Antibody Fv variants against a YCII-related domain-containing protein

The starting design was an antibody Fv modelled against a YCII-related domain-containing protein from Alphaproteobacteria. All structures here were computed, and every statement about binding rests on a prediction rather than a measurement.

Target sequence: MLYAILCYKDEDVVAAWSAADDAAVMDRLGHVHARLERDGKLGPSLRLLPTSTATTLRKASEPPLVIDGPFAETKEQLLGFYVVEVADLDEALEIARDLAAANPGGAYELRPVLLYNPDPRPARDGHREGGPR

Starting Fv: VH: EVQLVESGGGLVQPGGSLRLSCAASGFTLSNYYIHWVRQAPGKGLEWVASINSYFGMRYYADSVKGRFTISADTSKNTAYLQMNSLRAEDTAVYYCARSPMWGGQMTPDYWGQGTLVTVSS VL: DIQMTQSPSSLSASVGDRVTITCRASQSIGNYLAWYQQKPGKAPKLLIYSASNLESGVPSRFSGSRSGTDFTLTISSLQPEDFATYYCQQALLPPLTFGQGTKVEIK

Backbone model:
């Protein structure tokens, strides 16, 4: 079964990391990610740009309203997510604990996935161009 | 110690091609963005391209899109910039730089010495 | 694209002077701004990241601040080694964009 692990943290705290601290977090996460890939448990994942790049379309209005920024101001922001293939919630929590040990602070929200449509695009030379996904 | 060493610059005619290399040491390439930033003689800094070799994401300035290709070889801990269809306005010192990846700051914290590319008849 | 408007383009100052350089972003970039120093024939050197955080090894006479989309680099007491060109850079998203630079010269 698939779980989404939604990653929340104060983005200002993360943005203030030194380059050395940032790289150490990335390195530790890389080891967890490599293990999950080897075990066939790691699905798609995303790391989002900061909320200052966000745009919100309020669709209750006619016409819909376009607002700069995230739909709500929060204490911790959605920074990204993982999709993991696991047997149950207990296994999803084990993965979340391993990720939390590599990247302390914030919160992980685990939600089972109702509908899943994997990326239909063909891979290109092992690299993808940056832009909207 | 952290080092970034650019190489492959030189004199080339308009319409020609050149490949720049950025050899990294003292850090793991896949933990950072690698950027190419250029500076025309007597001018300011202009971002050219970026790669994160961990996710394989590549970004290009509009002025070079379709002509330049950024790539990385993690086994050699080296990034590359393939420059095709070169123009006189591509004449610059090309710097390789790294920035942190996870925290969302695209702030080059370490720069190489640069390599000169001259596009002239 | 996010444009960075830096001012002044040049200034003359004496050792010991307080120097202020400003950048304005064309849209909100939060604290995702860096300041660089560049001496002739050398690569840029990071001074300030995240608008106000001093890079390791940078003297405390350098400081950065933000008010909305306006950013300021301050050198509290200019030293002989501070005569250089300074650039701001938005660090939020590609295309990464730099200010035009401010050349700080000996008066």
């Amino acid at each position: 079964m698939l779980y989404a692990i939604l990653c929340y943290k104060d983005e200002d705290v993360v943005a203030a990391w030194s380059a050395a601290d940032d790289a150490a977090v990335m390195d530790r996460l890389g080891h967890v990610h490599a293990r999950l890939e080897r075990d066939g448990k790691l699905g798609p994942s995303l790391r989002l740009l900061p909320t200052s790049t966000a745009t919100t379309l309020r669709k209750a209005s006619e016409p819909p309203l376009v607002i700069d920024g995230p739909f709500a101001e929060t204490k911790e922001q959605l920074l990204g997510f993982y999709v993991v293939e696991v047997a149950d919630l207990d296994e999803a929590l084990e993965i979340a604990r391993d990720l939390a040990a590599a990247n302390p602070g914030g919160a992980y929200e685990l939600r089972p996935v109702l509908l899943y449509n994997p990326d239909p695009r063909p891979a290109r030379d092992g690299h993808r161009e940056g832009g909207p996904r | 110690e952290v080092q970034l060493v650019e190489s492959g610059g030189g004199l080339v005619q308009p319409g020609g091609s050149l490949r720049l290399s950025c050899a990294a040491s003292g850090f793991t390439l896949s933990n950072y963005y690698i950027h190419w930033v250029r500076q025309a003689p007597g001018k300011g800094l202009e971002w050219v391209a970026s790669i994160n070799s961990y996710f394989g994401m590549r970004y290009y300035a509009d002025s070079v899109k379709g002509r330049f290709t950024i790539s990385a070889d993690t086994s050699k801990n080296t990034a590359y910039l393939q420059m095709n269809s070169l123009r006189a306005e591509d004449t610059a010192v090309y710097y390789c730089a790294r920035s942190p990846m996870w925290g969302g700051q695209m702030t080059p914290d370490y720069w190489g010495q640069g390599t000169l590319v001259t596009v002239s008849s | 694209d996010i444009q960075m408007t830096q001012s002044p383009s040049s200034l003359s100052a004496s050792v010991g002077d307080r120097v202020t350089i400003t950048c304005r972003a064309s849209q909100s970039i939060g604290n995702y701004l860096a300041w660089y120093q560049q001496k002739p024939g050398k690569a840029p050197k990071l001074l300030i990241y995240s608008a106000s955080n001093l890079e390791s090894g940078v003297p405390s006479r350098f400081s950065g601040s933000r008010s909305g989309t306006d950013f300021t680099l301050t050198i509290s007491s200019l030293q002989p080694e501070d005569f250089a060109t300074y650039y701001c850079q938005q660090a939020l998203l590609p295309p990464l964009t730099f200010g035009q630079g401010t050349k700080v010269e000996i008066k």

H: and L: mark the antibody's heavy and light chains, each numbered sequentially, and residues without a prefix belong to the target. CDR-H3 lay along the helix bearing Ala19, Asp22 and Met26 and reached Arg47 on a strand. CDR-H1 and CDR-H2 met the same helix farther along, with CDR-H2 also touching the C-terminal tail. The light chain sat against Ala15, Ser18, Pro50 and Thr53. Each variant was built on the working design, the best so far, and compared with it.

1. The first variant changed H:Asn31 to Tyr and H:Met106 to Trp. The asparagine had rested on Met26 and Asp27, hydrogen bonding to the latter, while the methionine had no stable contact. Predicted affinity increased, and both mutations were kept. H:Tyr31 preserved those contacts, H:Trp106 grazed Leu49, and H:Trp102 added packing on Asp22, although H:Gln105 and H:Asp109 lost packing. The larger aromatic side chains may have buried more surface.

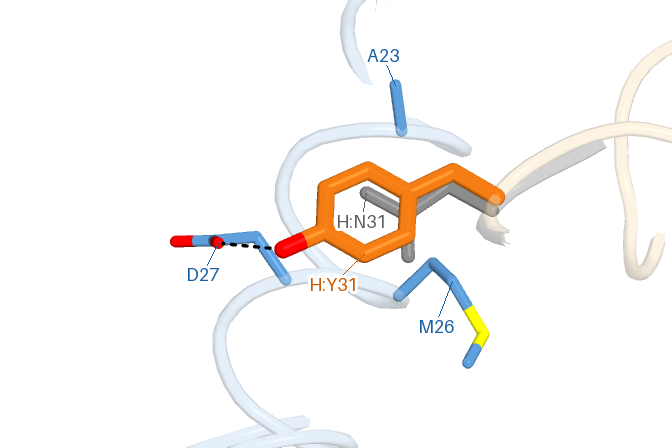
H:Asn31 to Tyr beside Ala23, Met26 and Asp27, with the old side chain gray, the new one orange and target residues blue. These views use one predicted model apiece and draw its polar contacts as dashes; the text goes by what most predictions agree on, which may be fewer bonds.

2. H:Gly104, which brushed Asp22, became Gln, as did L:Leu93, which lay against Thr53. The modelled interaction got stronger, making this the working design. H:Gln104 hydrogen bonded to the backbone of Ala15, and L:Gln93 still lay against Thr53. The added bond is a plausible cause, though neither mutation was tested alone.

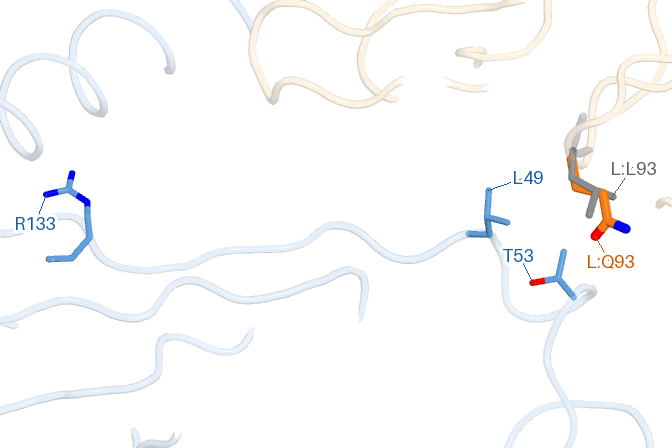
L:Leu93 to Gln near Leu49, Thr53 and Arg133.

3. H:Met101 and H:Trp102 both went to Glu. Each had bonded to Asp22 through its backbone and packed against Met26. The tryptophan also contacted Trp17, Asp22 and Leu29, and both packed on and bonded to Arg47. Predicted affinity fell sharply, and the complex could not be modelled reliably. Two carboxylates probably suited neither the hydrophobic patch nor the acidic Asp22.

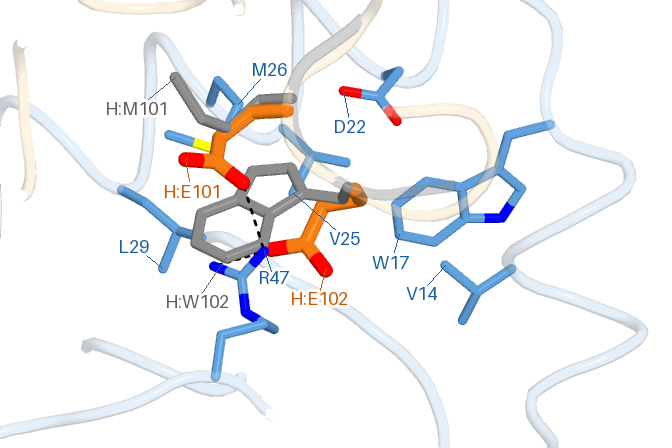
H:Met101 to Glu and H:Trp102 to Glu among Trp17, Asp22, Met26, Leu29 and Arg47.

4. This variant took H:Tyr54 to Asn and H:Gly103 to Tyr. The tyrosine had touched Met26 and His33, hydrogen bonding to the histidine, and the glycine backbone had bonded to Asp22. The pair was computed to be highly unfavorable. No dependable pose emerged, but asparagine may have been too short to reach His33, and a ring may have crowded the glycine's place.

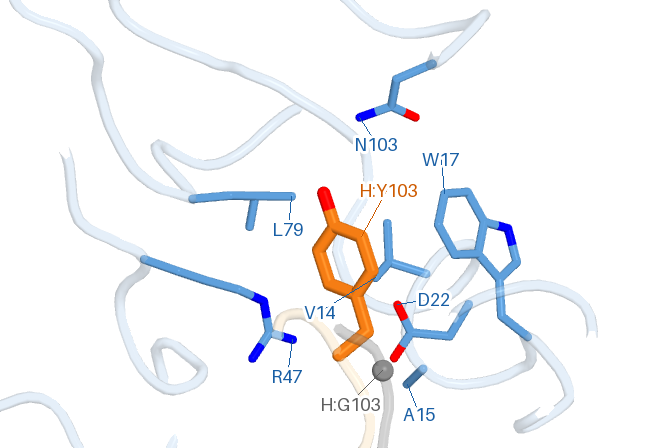
H:Gly103 to Tyr near Ala15, Trp17, Asp22 and Arg47.

5. Next came L:Tyr49 to Asn and L:Leu92 to Arg. The framework tyrosine had leaned on Ala16 and bonded to its backbone, while the leucine covered Pro50, Ser52 and Thr53. Predicted affinity was much lower, leaving the binding mode uncertain. Replacing both residues with more polar ones may have weakened two light-chain footholds at once.

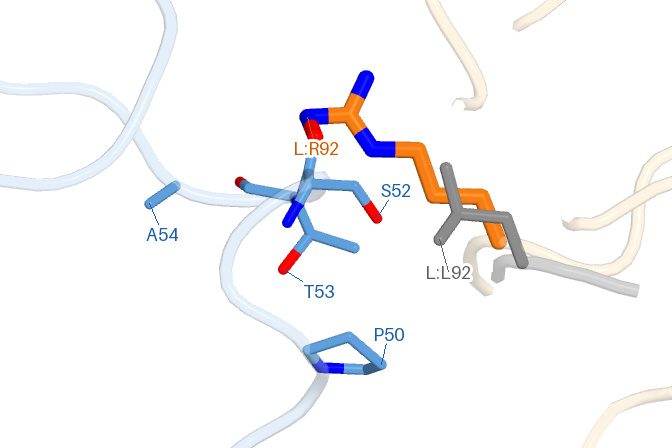
L:Leu92 to Arg beside Pro50, Ser52 and Thr53.

6. H:Tyr31, against Met26 and Asp27, was changed to Arg, and H:Trp102, between Trp17, Met26, Leu29 and Arg47, to Lys. The modelled interaction got far weaker, and no trustworthy arrangement was found. Lysine, like glutamate earlier, probably could not replace the broad indole ring, and its charge may have been repelled by Arg47.

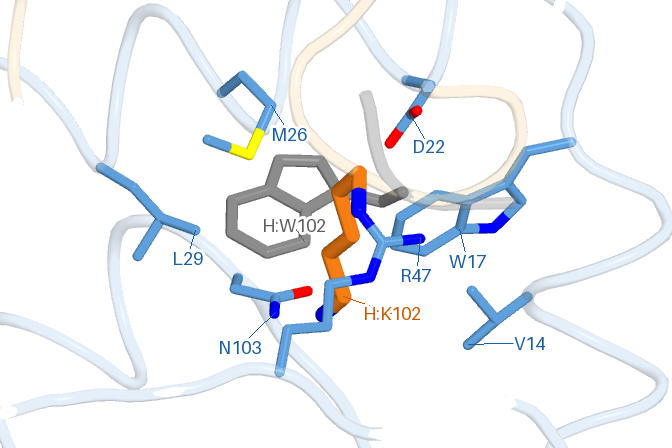
H:Trp102 to Lys among Trp17, Asp22, Met26, Leu29 and Arg47.

7. The mutations here were H:Arg58 to Lys and H:Pro100 to Thr. In the working design, the arginine formed a salt bridge with Asp125 and touched His127, and the proline sat on Ala19 and Asp22. Predicted affinity was higher, so both were carried forward. H:Lys58 lay against Glu129 instead, and H:Thr100 retained the proline's contacts. H:Tyr54 picked up Gly30, while L:Tyr49 let go of Ala16. These exchanges do not clearly explain the gain.

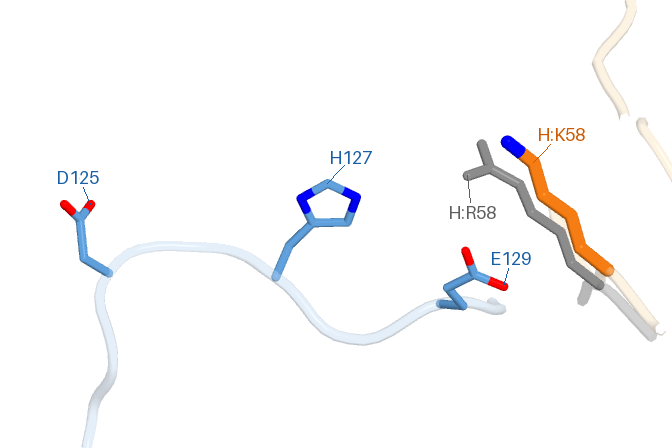
H:Arg58 to Lys with Asp125, His127 and Glu129.

8. H:Lys58, next to Glu129, went to Pro, and L:Ser50, in faint contact with Ala15, went to Asp. Predicted affinity decreased greatly, and the model settled on no reliable pose. Proline may have distorted the strand leaving CDR-H2, or aspartate may have brought an unpaired charge against the helix.

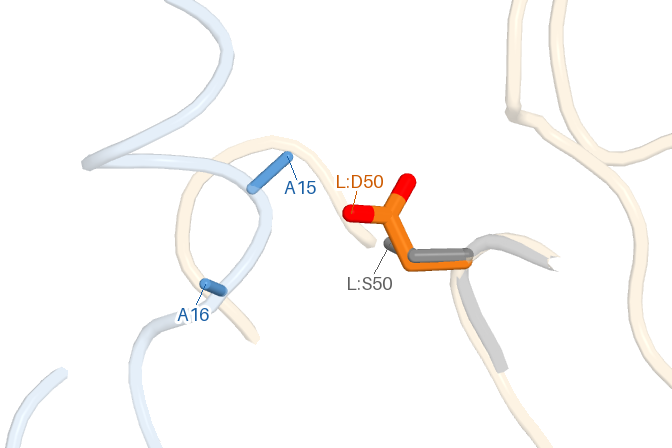
L:Ser50 to Asp near Ala15 and Ala16, with the variant laid onto the earlier design's pose.

9. Within CDR-H3, H:Gly103 was changed to Leu and H:Gln105 to Trp. The glycine had supplied a backbone bond to Asp22, and the glutamine had only skimmed Arg47. This was computed to be very unfavorable. The placement was uncertain, but the added bulk could have kept the loop's backbone away from Asp22.

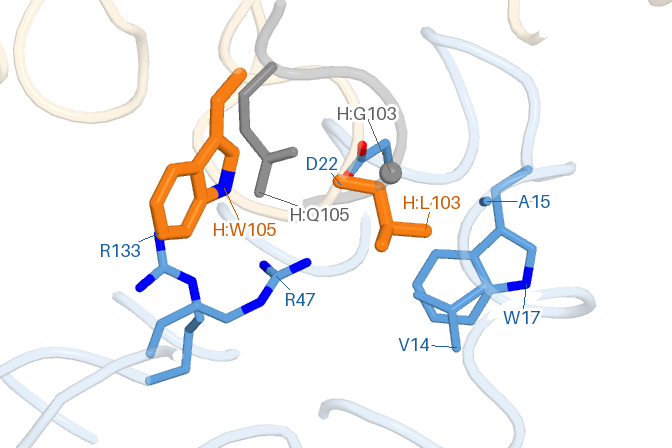
H:Gly103 to Leu and H:Gln105 to Trp near Ala15, Trp17, Asp22 and Arg47.

10. H:Tyr31 to Ser was paired with L:Leu92 to Asp, at the positions touching Met26 and Asp27, and Pro50, Ser52 and Thr53, respectively. Predicted affinity decreased. H:Ser31 kept Met26 but lost Asp27, L:Asp92 traded its packing for a hydrogen bond to Ser52, and H:Phe55 gained contact with Met26. The new contacts apparently did not make up for those lost.

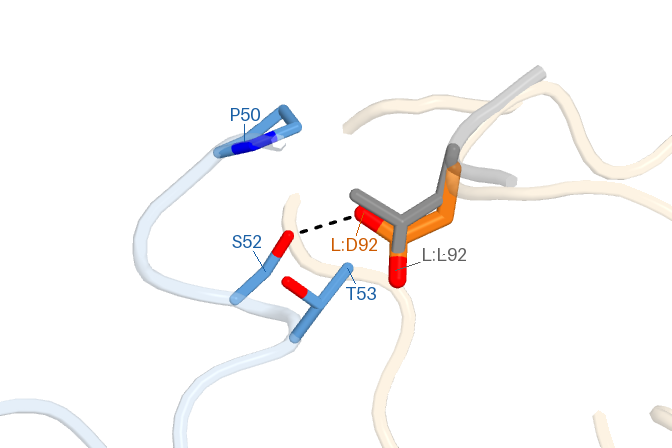
L:Leu92 to Asp beside Pro50, Ser52 and Thr53.

11. H:Asp109 became Met and L:Gly30 became Tyr. They had made only marginal contact, with Ala19 and Ser52 respectively. The modelled interaction got weaker. H:Met109 found no steady partner, and L:Tyr30 merely grazed Ser52. H:Tyr59 gained Gly131, but L:Leu92 slipped off Ser52. The larger side chains seemed to add little, though the cause of the decline was unclear.

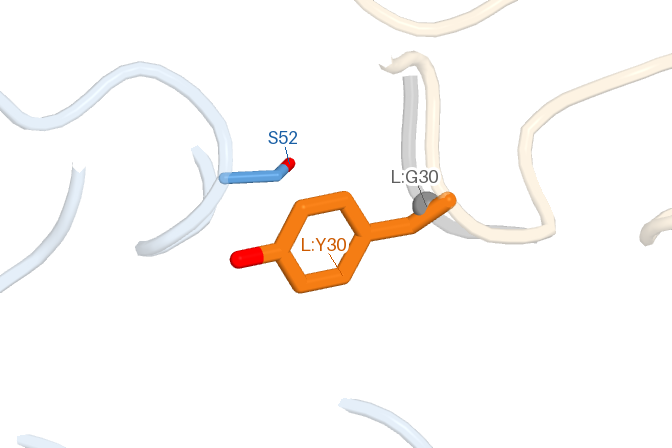
L:Gly30 to Tyr next to Ser52.

12. H:Thr100, on Ala19 and Asp22, was changed to Arg, and H:Gln105, at the edge of Arg47, to Asp. Predicted affinity was far lower. Yet H:Arg100 added Ser18 and a bond to the Trp17 backbone, and H:Asp105 formed a salt bridge with Arg47. H:Met101 also bonded to Arg47 and L:Tyr49 regained Ala16, while L:Leu92 lost Ser52. The contacts do not account for the drop, although stripping water from two new charges may have been costly.

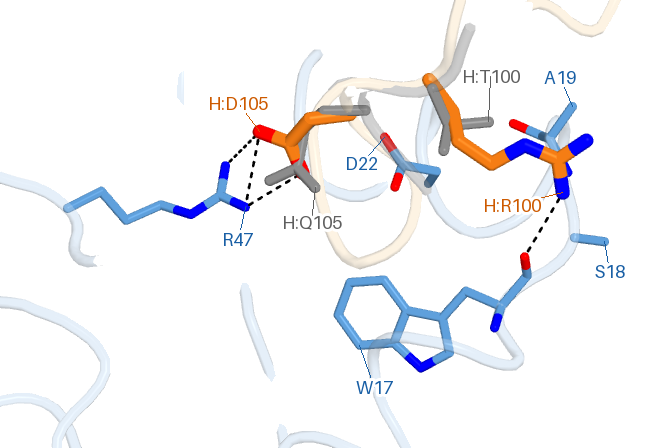
H:Thr100 to Arg and H:Gln105 to Asp with Trp17, Ser18, Ala19, Asp22 and Arg47.

13. This variant combined H:Trp102 to Ser with H:Gly103 to Leu. Both original residues had bonded to Asp22 through the backbone, and the tryptophan had spanned Trp17, Met26, Leu29 and Arg47. The modelled interaction got much weaker, with no credible pose. As in earlier variants at these positions, losing the ring or filling the glycine's space probably disrupted the fit.

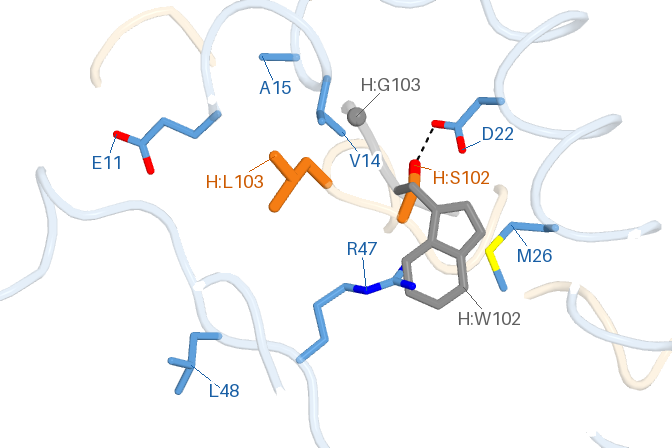
H:Trp102 to Ser and H:Gly103 to Leu near Ala15, Asp22, Met26 and Arg47.

14. H:Met101, which touched Met26 and bonded to Asp22, went to Arg, and L:Tyr32, which lay on Pro50, went to Val. Predicted affinity dropped steeply, and the Fv could not be placed with confidence. Charge of either sign may be unsuitable beside Met26, and valine may have been too short to cover Pro50.

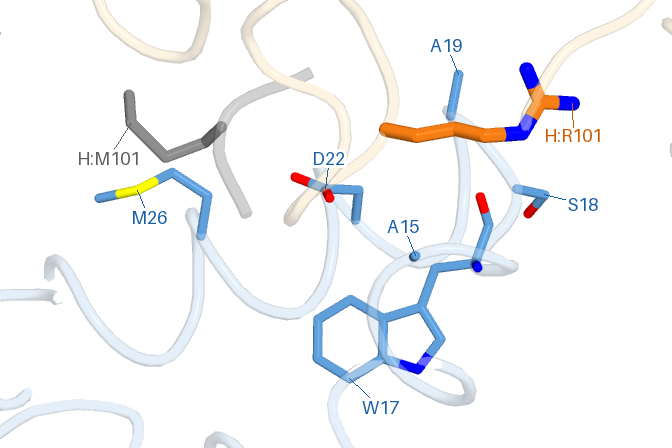
H:Met101 to Arg near Ala19, Asp22 and Met26, with the variant laid onto the earlier design's pose.

15. H:Tyr54 was changed to Gly and H:Gln104 to Ser. The tyrosine had covered Met26 and Gly30 and bonded to His33, while the glutamine bonded to the Ala15 backbone. The combination was computed to be strongly unfavorable. H:Gly54 made no lasting contact, H:Ser104 only brushed Ala15, Trp17 and Asp22, and H:Tyr32 left Ala23. Gains by H:Phe55, H:Trp106 and L:Tyr49 apparently could not offset the lost ring and hydrogen bonds.

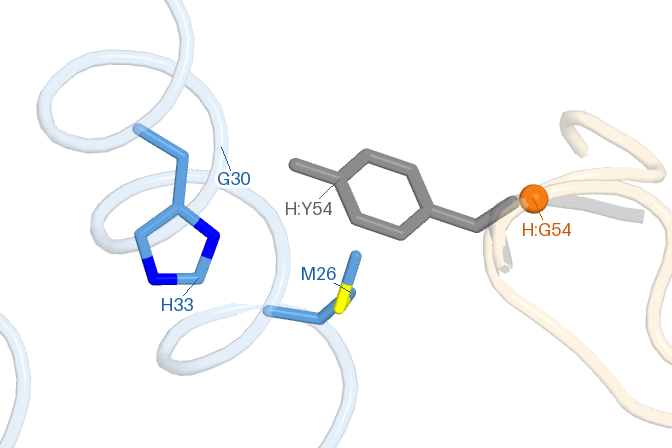
H:Tyr54 to Gly beside Met26, Gly30 and His33.

Variant 7 was the best overall, with a confidently modelled interface and far higher predicted affinity than the starting design. It carried H:Tyr31, H:Lys58, H:Thr100, H:Gln104, H:Trp106 and L:Gln93.

Final Fv: VH: EVQLVESGGGLVQPGGSLRLSCAASGFTLSYYYIHWVRQAPGKGLEWVASINSYFGMKYYADSVKGRFTISADTSKNTAYLQMNSLRAEDTAVYYCARSTMWGQQWTPDYWGQGTLVTVSS VL: DIQMTQSPSSLSASVGDRVTITCRASQSIGNYLAWYQQKPGKAPKLLIYSASNLESGVPSRFSGSRSGTDFTLTISSLQPEDFATYYCQQALQPPLTFGQGTKVEIK

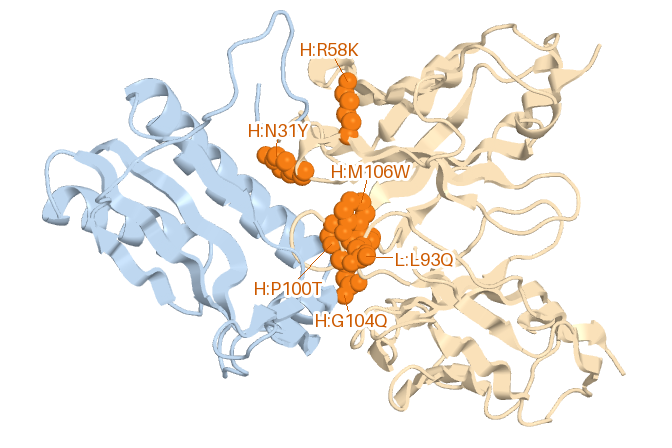
The whole final complex, with the target pale blue, the Fv pale orange and side chains that differ from the start as orange spheres.

Because mutations came in pairs, preferences at single positions remain inferences. The predictions favored a CDR-H3 tip with nonpolar H:Met101 on Met26, aromatic H:Trp102 across Trp17, Met26, Leu29 and Arg47, and small H:Gly103, all three bonding to Asp22 through the backbone. Compact H:Thr100 and the longer, polar H:Gln104 suited the flanks. Along the helix, the models favored tyrosines at H:31 and H:54, combining packing on Met26 with hydrogen bonds to Asp27 and His33. H:Lys58 suited the acidic tail, and L:Tyr32 and L:Leu92 provided nonpolar cover for Pro50. The predictions disfavored new charges at H:100 to H:102 or L:92, bulk at H:103, and smaller replacements for the contacting aromatic residues. An extra salt bridge or hydrogen bond was not enough by itself to raise predicted affinity.